# Substitutions in a nanobody modelled against a GNAT acetyltransferase

The target is a GNAT family acetyltransferase from Neisseriaceae: MPFMNITPLRPEHVEPLARALYLQWHDFAPWSSMDKIRAYYAECLNGENLPLAFAAVGKDGALLGSAALKRHDMEEFPQYEYWLGDVFVLPEHRGTGVGGLLIGHCLAAARQMRLPKLYLYTPDVQSVYEKYGWREIATCRHNGETVSVMELVLEGDGQSG

The starting nanobody, numbered sequentially along its chain, is: QVQLQESGGGLVQAGGSLRLSCAAAGRTKNLYSLGWFRQAPGKEREFVGTMYRKTGEAYYADSVKGRFIISRDNAKNTVYLQMNSLKPEDTAVYYCAAERGIYGFFPERWYWGQGTQVTVSS

Computed backbone of the complex, before any changes:
Amino acid sequence: MPFMNITPLRPEHVEPLARALYLQWHDFAPWSSMDKIRAYYAECLNGENLPLAFAAVGKDGALLGSAALKRHDMEEFPQYEYWLGDVFVLPEHRGTGVGGLLIGHCLAAARQMRLPKLYLYTPDVQSVYEKYGWREIATCRHNGETVSVMELVLEGDGQSG
Amino acid sequence: QVQLQESGGGLVQAGGSLRLSCAAAGRTKNLYSLGWFRQAPGKEREFVGTMYRKTGEAYYADSVKGRFIISRDNAKNTVYLQMNSLKPEDTAVYYCAAERGIYGFFPERWYWGQGTQVTVSS
């Protein structure tokens, strides 16, 4: 098991995350400039209101990856309020289970916030999310690609608290 | 079934240069990135760098940034690692590594070549 924690995103994580996202994804509008990416993650540092970003952090404080809970991630579906998105593992840390830990943490956080449902969209990894209980509910074009829109119902498990 | 074939390893003096190549064959349609890891004797395999097929950008580990350059040829399923200003610490078996294409997320799995030895003498 890797020696890592999932924590809220911190200011020192923003630059390495932005650089890695830009290199991989600068041909997509959300990640098309360093300043745009920096501004988005600065918004995620608030700690209480969505968007909230989480970081996987290694033994020496190194950033391993990030994921976010966000609102209204697709303008095509304004009726869907809460979204899992921006799941990204730095290339040097892929293949070590970081992505799954980030997704699991986001699910736990969403349940703790009592969000009723959590949406995501993906072009071709539906099977990754299906094992967590997401189901495809629509397909559409988004940023030049056909994506699946998936829904997870977050029913309360009856825990007192 | 992705087959990765490295070539170009060898012995080189410190301060010198060497160029590795990696050709991908088989089911290459969904290759997302093609890059390099290395493993020195007694150490864990370590990321060197990768090139994304979609953007054409390369991403490097800090230890090699500025000295190593990943490029690709027009045939598209081959990447090169140009290693400049080599140090004895760069001595390792270099493995070509591929990711299959999954937009936004990766299946957390690398596919590996067989490796090619690079030895940098002082």

All structures and outcomes here are computed rather than measured, and real binding may differ.

Step 1. Once T55G is in the sequence, predicted affinity is far lower. Thr55, in the binder's CDR2 loop, hydrogen-bonds to the backbone of target Leu23 and rests against Gln24, Trp25 and His26. With glycine, no reliable binding position emerges. Losing both hydroxyl and methyl groups probably removes an anchor, and the starting design remains the incumbent.

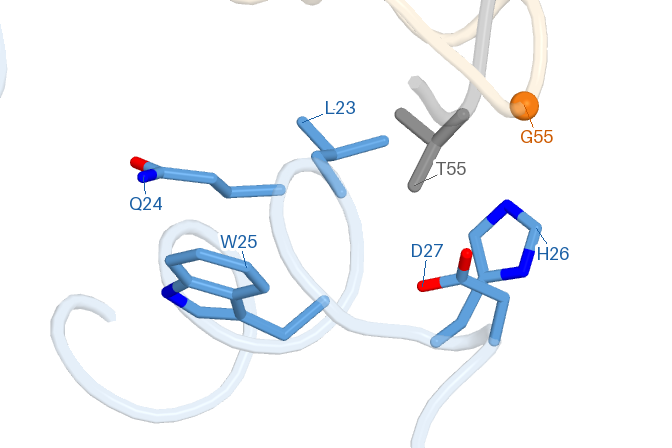
T55G overlaid on the earlier pose near target Leu23 to Asp27, with the old side chain gray, the new one orange and target residues blue. Dashes in these pictures mark polar contacts in a single prediction; the text counts only contacts that most of the models share.

Step 2. The computed effect of K54D is to destabilize the complex severely. Lys54 of CDR2 lies against target Asp27 and forms a salt bridge with Glu145. Aspartate brings negative charge to this acidic patch, so repulsion may explain why the variant has no dependable placement.

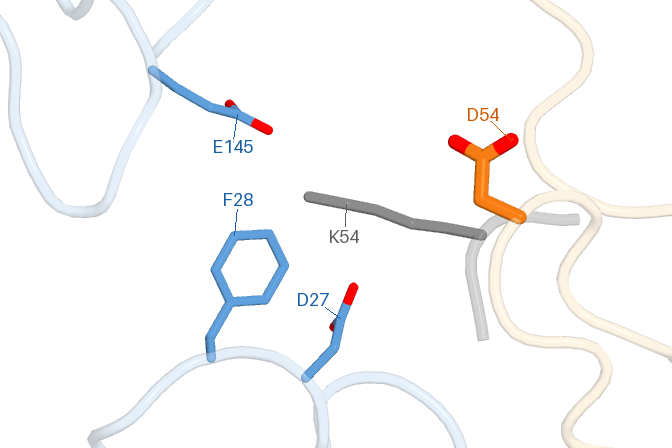
K54D overlaid on the earlier pose near target Asp27, Phe28 and Glu145.

Step 3. F105S/F106L, in CDR3, is a predicted gain for binding and becomes the incumbent. Phe105 lay against target Val87, which serine only grazes, along with Phe88, Pro123 and Tyr129. Phe106 had no consistent partner, whereas leucine settles against target Gly99, Ile103 and Val128. Binder Glu99 and Pro107 gain packing against target Arg94, although the salt bridge from binder Lys54 to Glu145 disappears. Less bulk may let the loop seat leucine on a hydrophobic surface, but the two contributions cannot be separated.

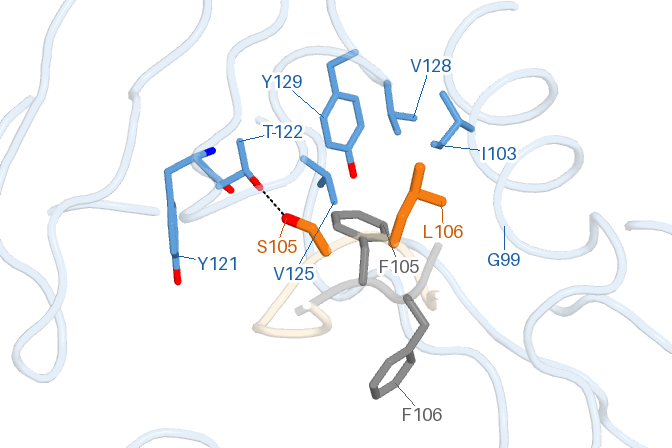
F105S/F106L with target residues including Gly99, Ile103, Val128 and Tyr129.

Step 4. Examined in silico, T55G/S105A looks like a major downgrade. Binder Thr55 again gives up its bond to the backbone of target Leu23, Ser105 loses the hydroxyl from a lightly contacting side chain, and no convincing complex forms. Because T55G was so damaging alone, little can be learned about alanine at 105.

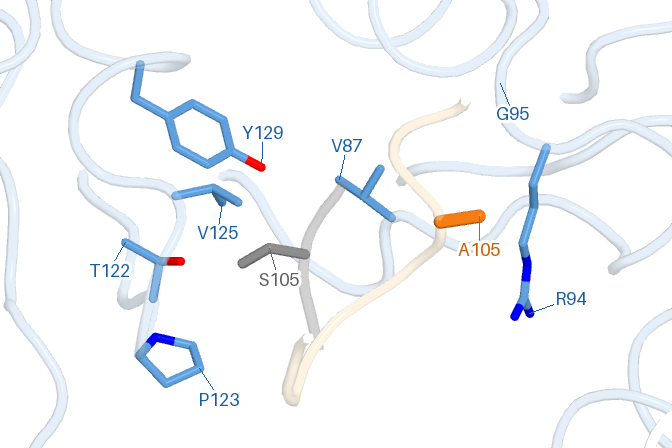
S105A overlaid on the earlier pose near target Val87, Pro123 and Tyr129.

Step 5. With P107M, predicted binding goes down sharply. Pro107 of CDR3 sits against target Arg94, while the methionine variant cannot be placed with certainty. Proline restricts the backbone, so it may also hold the loop in a shape that a long, flexible residue cannot maintain.

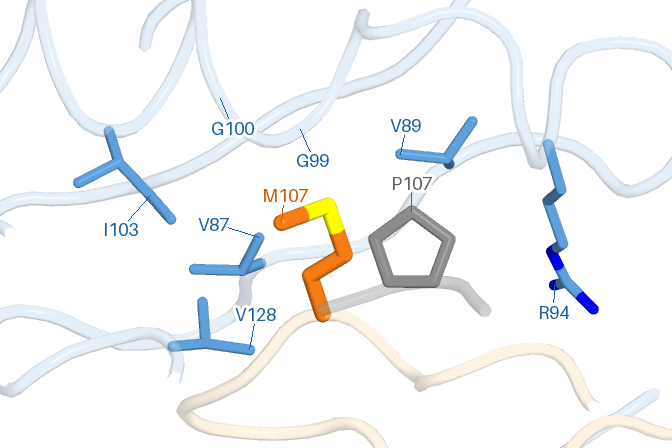
P107M with target residues including Val87, Val89 and Arg94.

Step 6. Once T55S/Y59F is introduced, affinity is expected to be much lower. Serine keeps the hydroxyl of binder Thr55 but lacks its methyl group, reducing the surface available to target Trp25 and His26. Binder Tyr59 covers target Ala20, Pro91 and Glu92 and hydrogen-bonds to Glu92, which phenylalanine cannot do. Either loss could account for the absence of a well-defined complex.

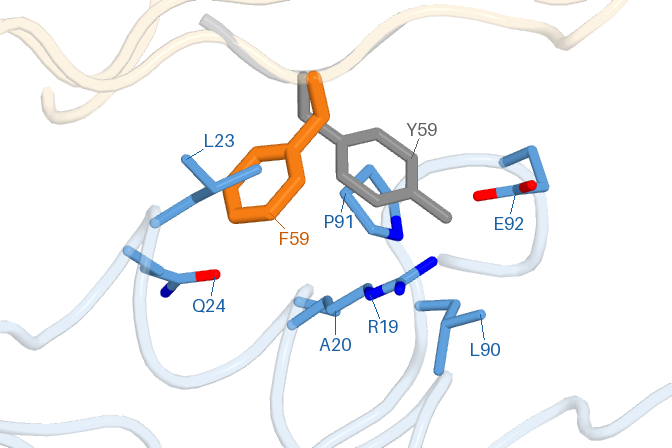
Y59F overlaid on the earlier pose near target Ala20, Pro91 and Glu92.

Step 7. Y52F stabilizes the modelled complex and joins the incumbent. Tyr52 of CDR2 contacts target Leu23 and Gln24, hydrogen-bonding to the latter. Phenylalanine gives up that bond, keeps both neighbours and adds Pro91. Elsewhere, binder Trp110 gains a hydrogen bond to the backbone of target Arg94, while binder Lys65 comes near the similarly charged target Arg19. Nonpolar packing seems to be worth more here than the hydroxyl.

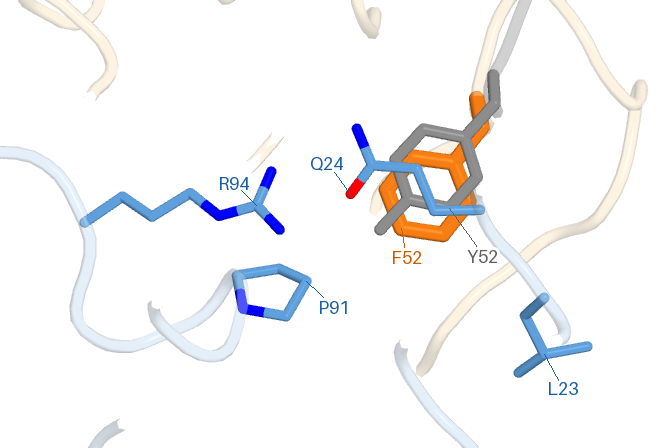
Y52F with target Leu23, Gln24, Pro91 and Arg94.

Step 8. Y59N/Y103F is a heavy predicted loss for binding. Asparagine removes the binder ring that spans target Ala20, Leu23, Pro91 and Glu92. In CDR3, phenylalanine keeps the ring that meets target Trp25 but drops its hydroxyl. No trustworthy arrangement results, and although the change at 59 is chemically greater, the cause remains unassigned.

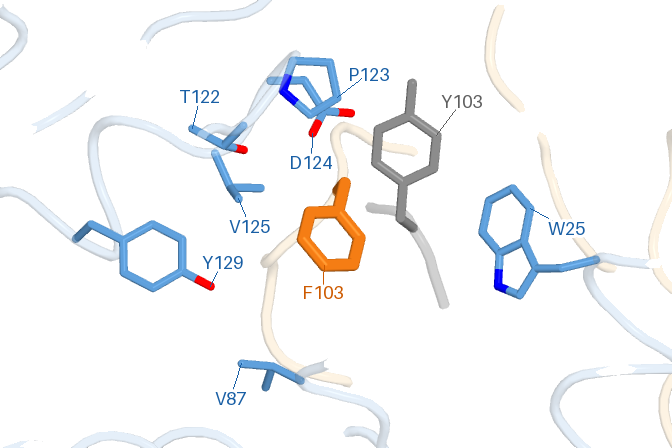
Y103F overlaid on the earlier pose near target Trp25, Pro123 and Asp124.

Step 9. In the calculation, S105L/E108M looks like a downgrade. Binder Ser105, by now against target Phe88, gives way to a leucine touching Val87, Thr122 and Tyr129. Binder Glu108 only brushes target Val125 and Val128, and methionine makes similarly faint contact with Arg94. The nanobody shifts, and its Pro107 leaves Arg94. The added hydrophobic bulk may displace the loop rather than fill a gap.

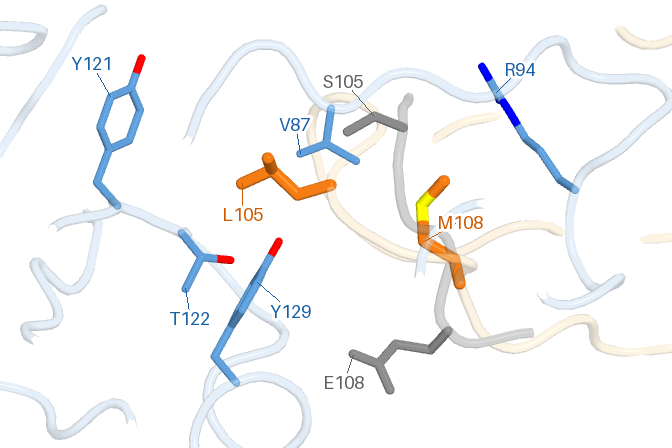
S105L/E108M, with the old binder overlaid on the new pose, near target Val87, Arg94, Thr122 and Tyr129.

Step 10. With F52W/Y103W, computed binding drops steeply. Binder Phe52 fits against target Leu23, Gln24 and Pro91, and binder Tyr103 against Trp25. With tryptophan at both positions, the docking becomes uncertain. One or both sites may lack room for a double ring.

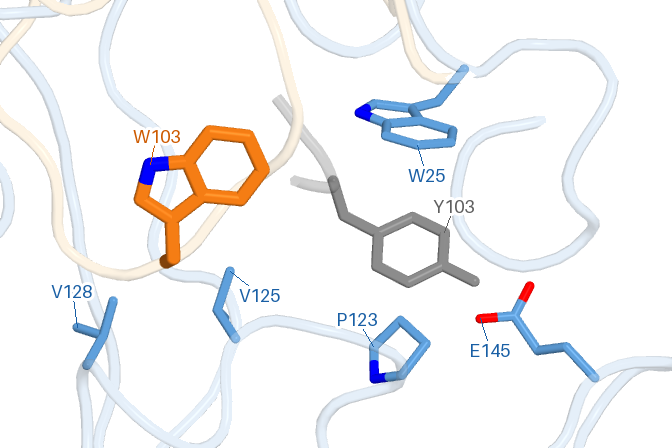
Y103W overlaid on the earlier pose near target Trp25, Pro123 and Glu145.

Step 11. Once Y59N/G104Y is in place, predicted affinity is far lower. The binder again loses the Tyr59 ring and its bond to target Glu92, and no credible complex is found. Gly104 of CDR3 has no lasting target contact, but tyrosine could crowd or stiffen the loop. Y59N is shared with step 8, which makes it suspect without isolating it.

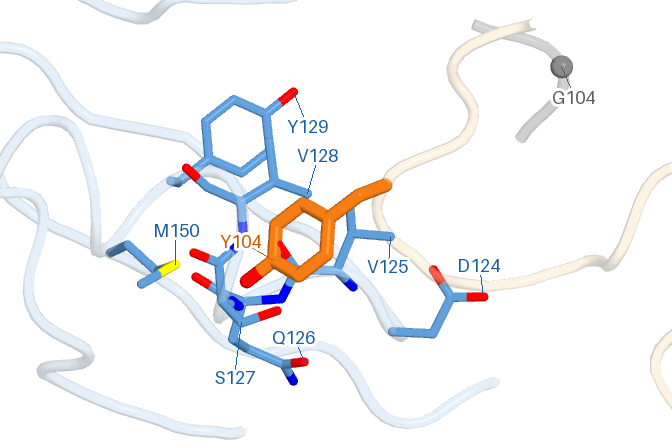
G104Y overlaid on the earlier pose near target Asp124 to Tyr129.

Step 12. E57S/G104P is expected to destabilize the complex greatly. Glu57 of CDR2 lies against target Leu23 and His26 and hydrogen-bonds to His26. Serine keeps that bond and adds one to the Leu23 backbone, but no longer packs against His26. Neither glycine nor proline at 104 steadily touches the target. Binder Lys54, Tyr59 and Trp110 lose contacts with target Trp25, Leu23 and Arg94, respectively. The local contacts hardly explain so large a fall; proline may distort CDR3.

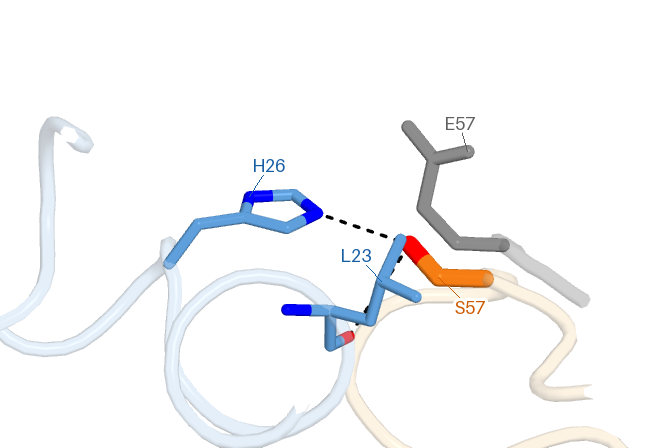
E57S with target Leu23 and His26.

Step 13. Y32N, in CDR1, is a predicted loss for binding. Tyr32 only skims target Gln24 and Asp124 in the incumbent, whereas asparagine hydrogen-bonds to Gln24 and contacts Trp25. However, the nanobody moves. Its Arg100 gains a salt bridge to target Asp124, and its Ile102 and Tyr103 find new packing, but its Lys54 loses a salt bridge to target Asp27 and its Tyr59 leaves Ala20. The ring may help to set an orientation that suits CDR2.

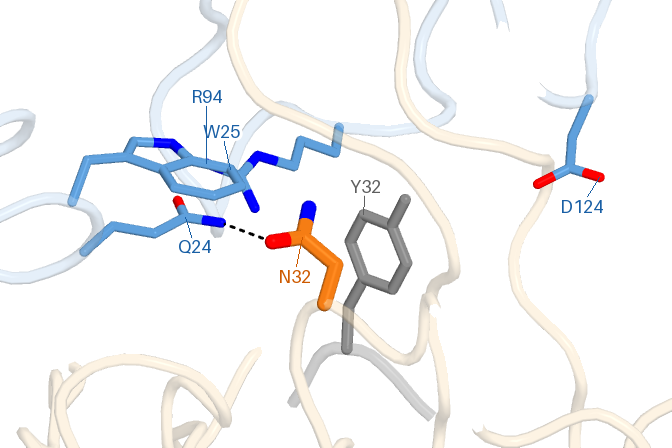
Y32N with target Gln24, Trp25, Arg94 and Asp124.

Step 14. Modelled together, K54R/I102G looks like an upgrade and becomes the incumbent. Binder Arg54 retains lysine's packing against target Trp25 and Asp27 and its salt bridge to Asp27, and also reaches Phe28. In CDR3, Ile102 made only glancing contacts, as does glycine. Neighbouring Tyr103, however, gains packing against target Tyr121 and a backbone hydrogen bond to Glu145. Binder Tyr32 takes up contact with target Gln24 as Thr55 loses it. Arginine's broad cationic end may suit this acidic and aromatic patch, and glycine may let CDR3 settle, but neither is tested alone.

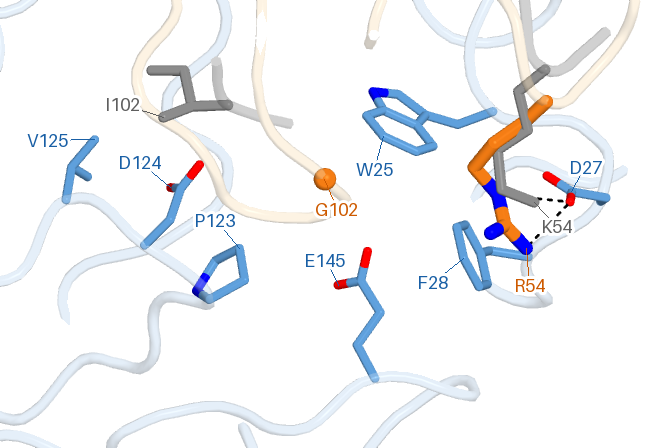
K54R/I102G with target residues including Trp25, Asp27, Phe28 and Glu145.

Step 15. With E57Q/G104S, predicted binding goes down. Glutamine at binder position 57 still touches target Leu23 but loses both packing and hydrogen bonding with His26. Serine at 104 loses glycine's faint contacts with target Tyr121, Thr122 and Pro123. Binder Thr55 regains target Gln24, but the new contacts of binder Tyr32, Arg54 and Tyr103 with Gln24, Phe28 and Glu145 disappear. The carboxylate, the flexibility of glycine or both may matter.

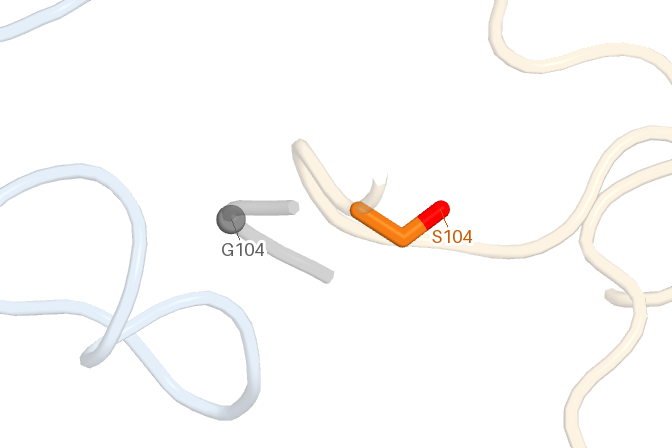
G104S, with the old binder overlaid on the new pose and no target residue close enough to draw.

The best design carries Y52F/K54R/I102G/F105S/F106L and is predicted to bind far better than the start, with a confidently modelled interface: QVQLQESGGGLVQAGGSLRLSCAAAGRTKNLYSLGWFRQAPGKEREFVGTMFRRTGEAYYADSVKGRFIISRDNAKNTVYLQMNSLKPEDTAVYYCAAERGGYGSLPERWYWGQGTQVTVSS

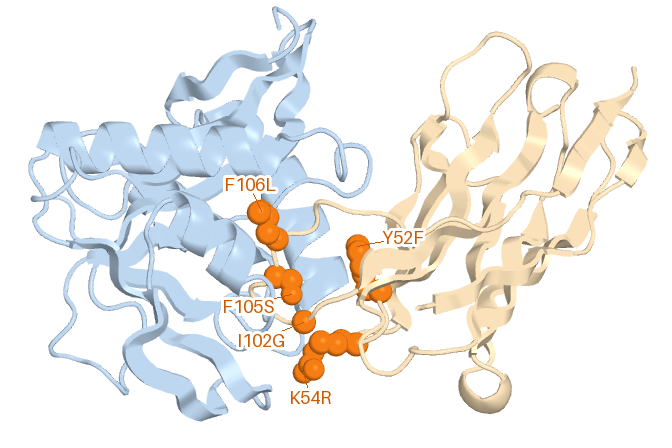
The final complex, with the target pale blue, the binder pale orange and side chains that differ from the start as orange spheres.

Around target Leu23 to Phe28, the predictions favor threonine at binder position 55 to bond with the Leu23 backbone, a positive side chain at 54 facing Asp27, and phenylalanine at 52 against Leu23 and Pro91. They also favor keeping binder Tyr32 at target Gln24 and Trp25. Binder Glu57 at target His26 and Tyr59 at Glu92 appear worth retaining, though both were changed only in pairs.

In CDR3, the favored arrangement has glycines at 102 and 104 flanking Tyr103, whose ring meets target Trp25, Phe28, Trp31 and Tyr121. A small polar residue at 105 bonds to target Asp124, leucine at 106 covers Gly99 and Ile103, and Glu108 bonds to the Gly97 and Gly99 backbone. Binder Glu99, Pro107 and Trp110 surround target Arg94. The predictions argue against negative charge at 54, glycine at 55, asparagine at 32 and methionine at 107, and, less certainly, against extra bulk at 52 or 103 to 105.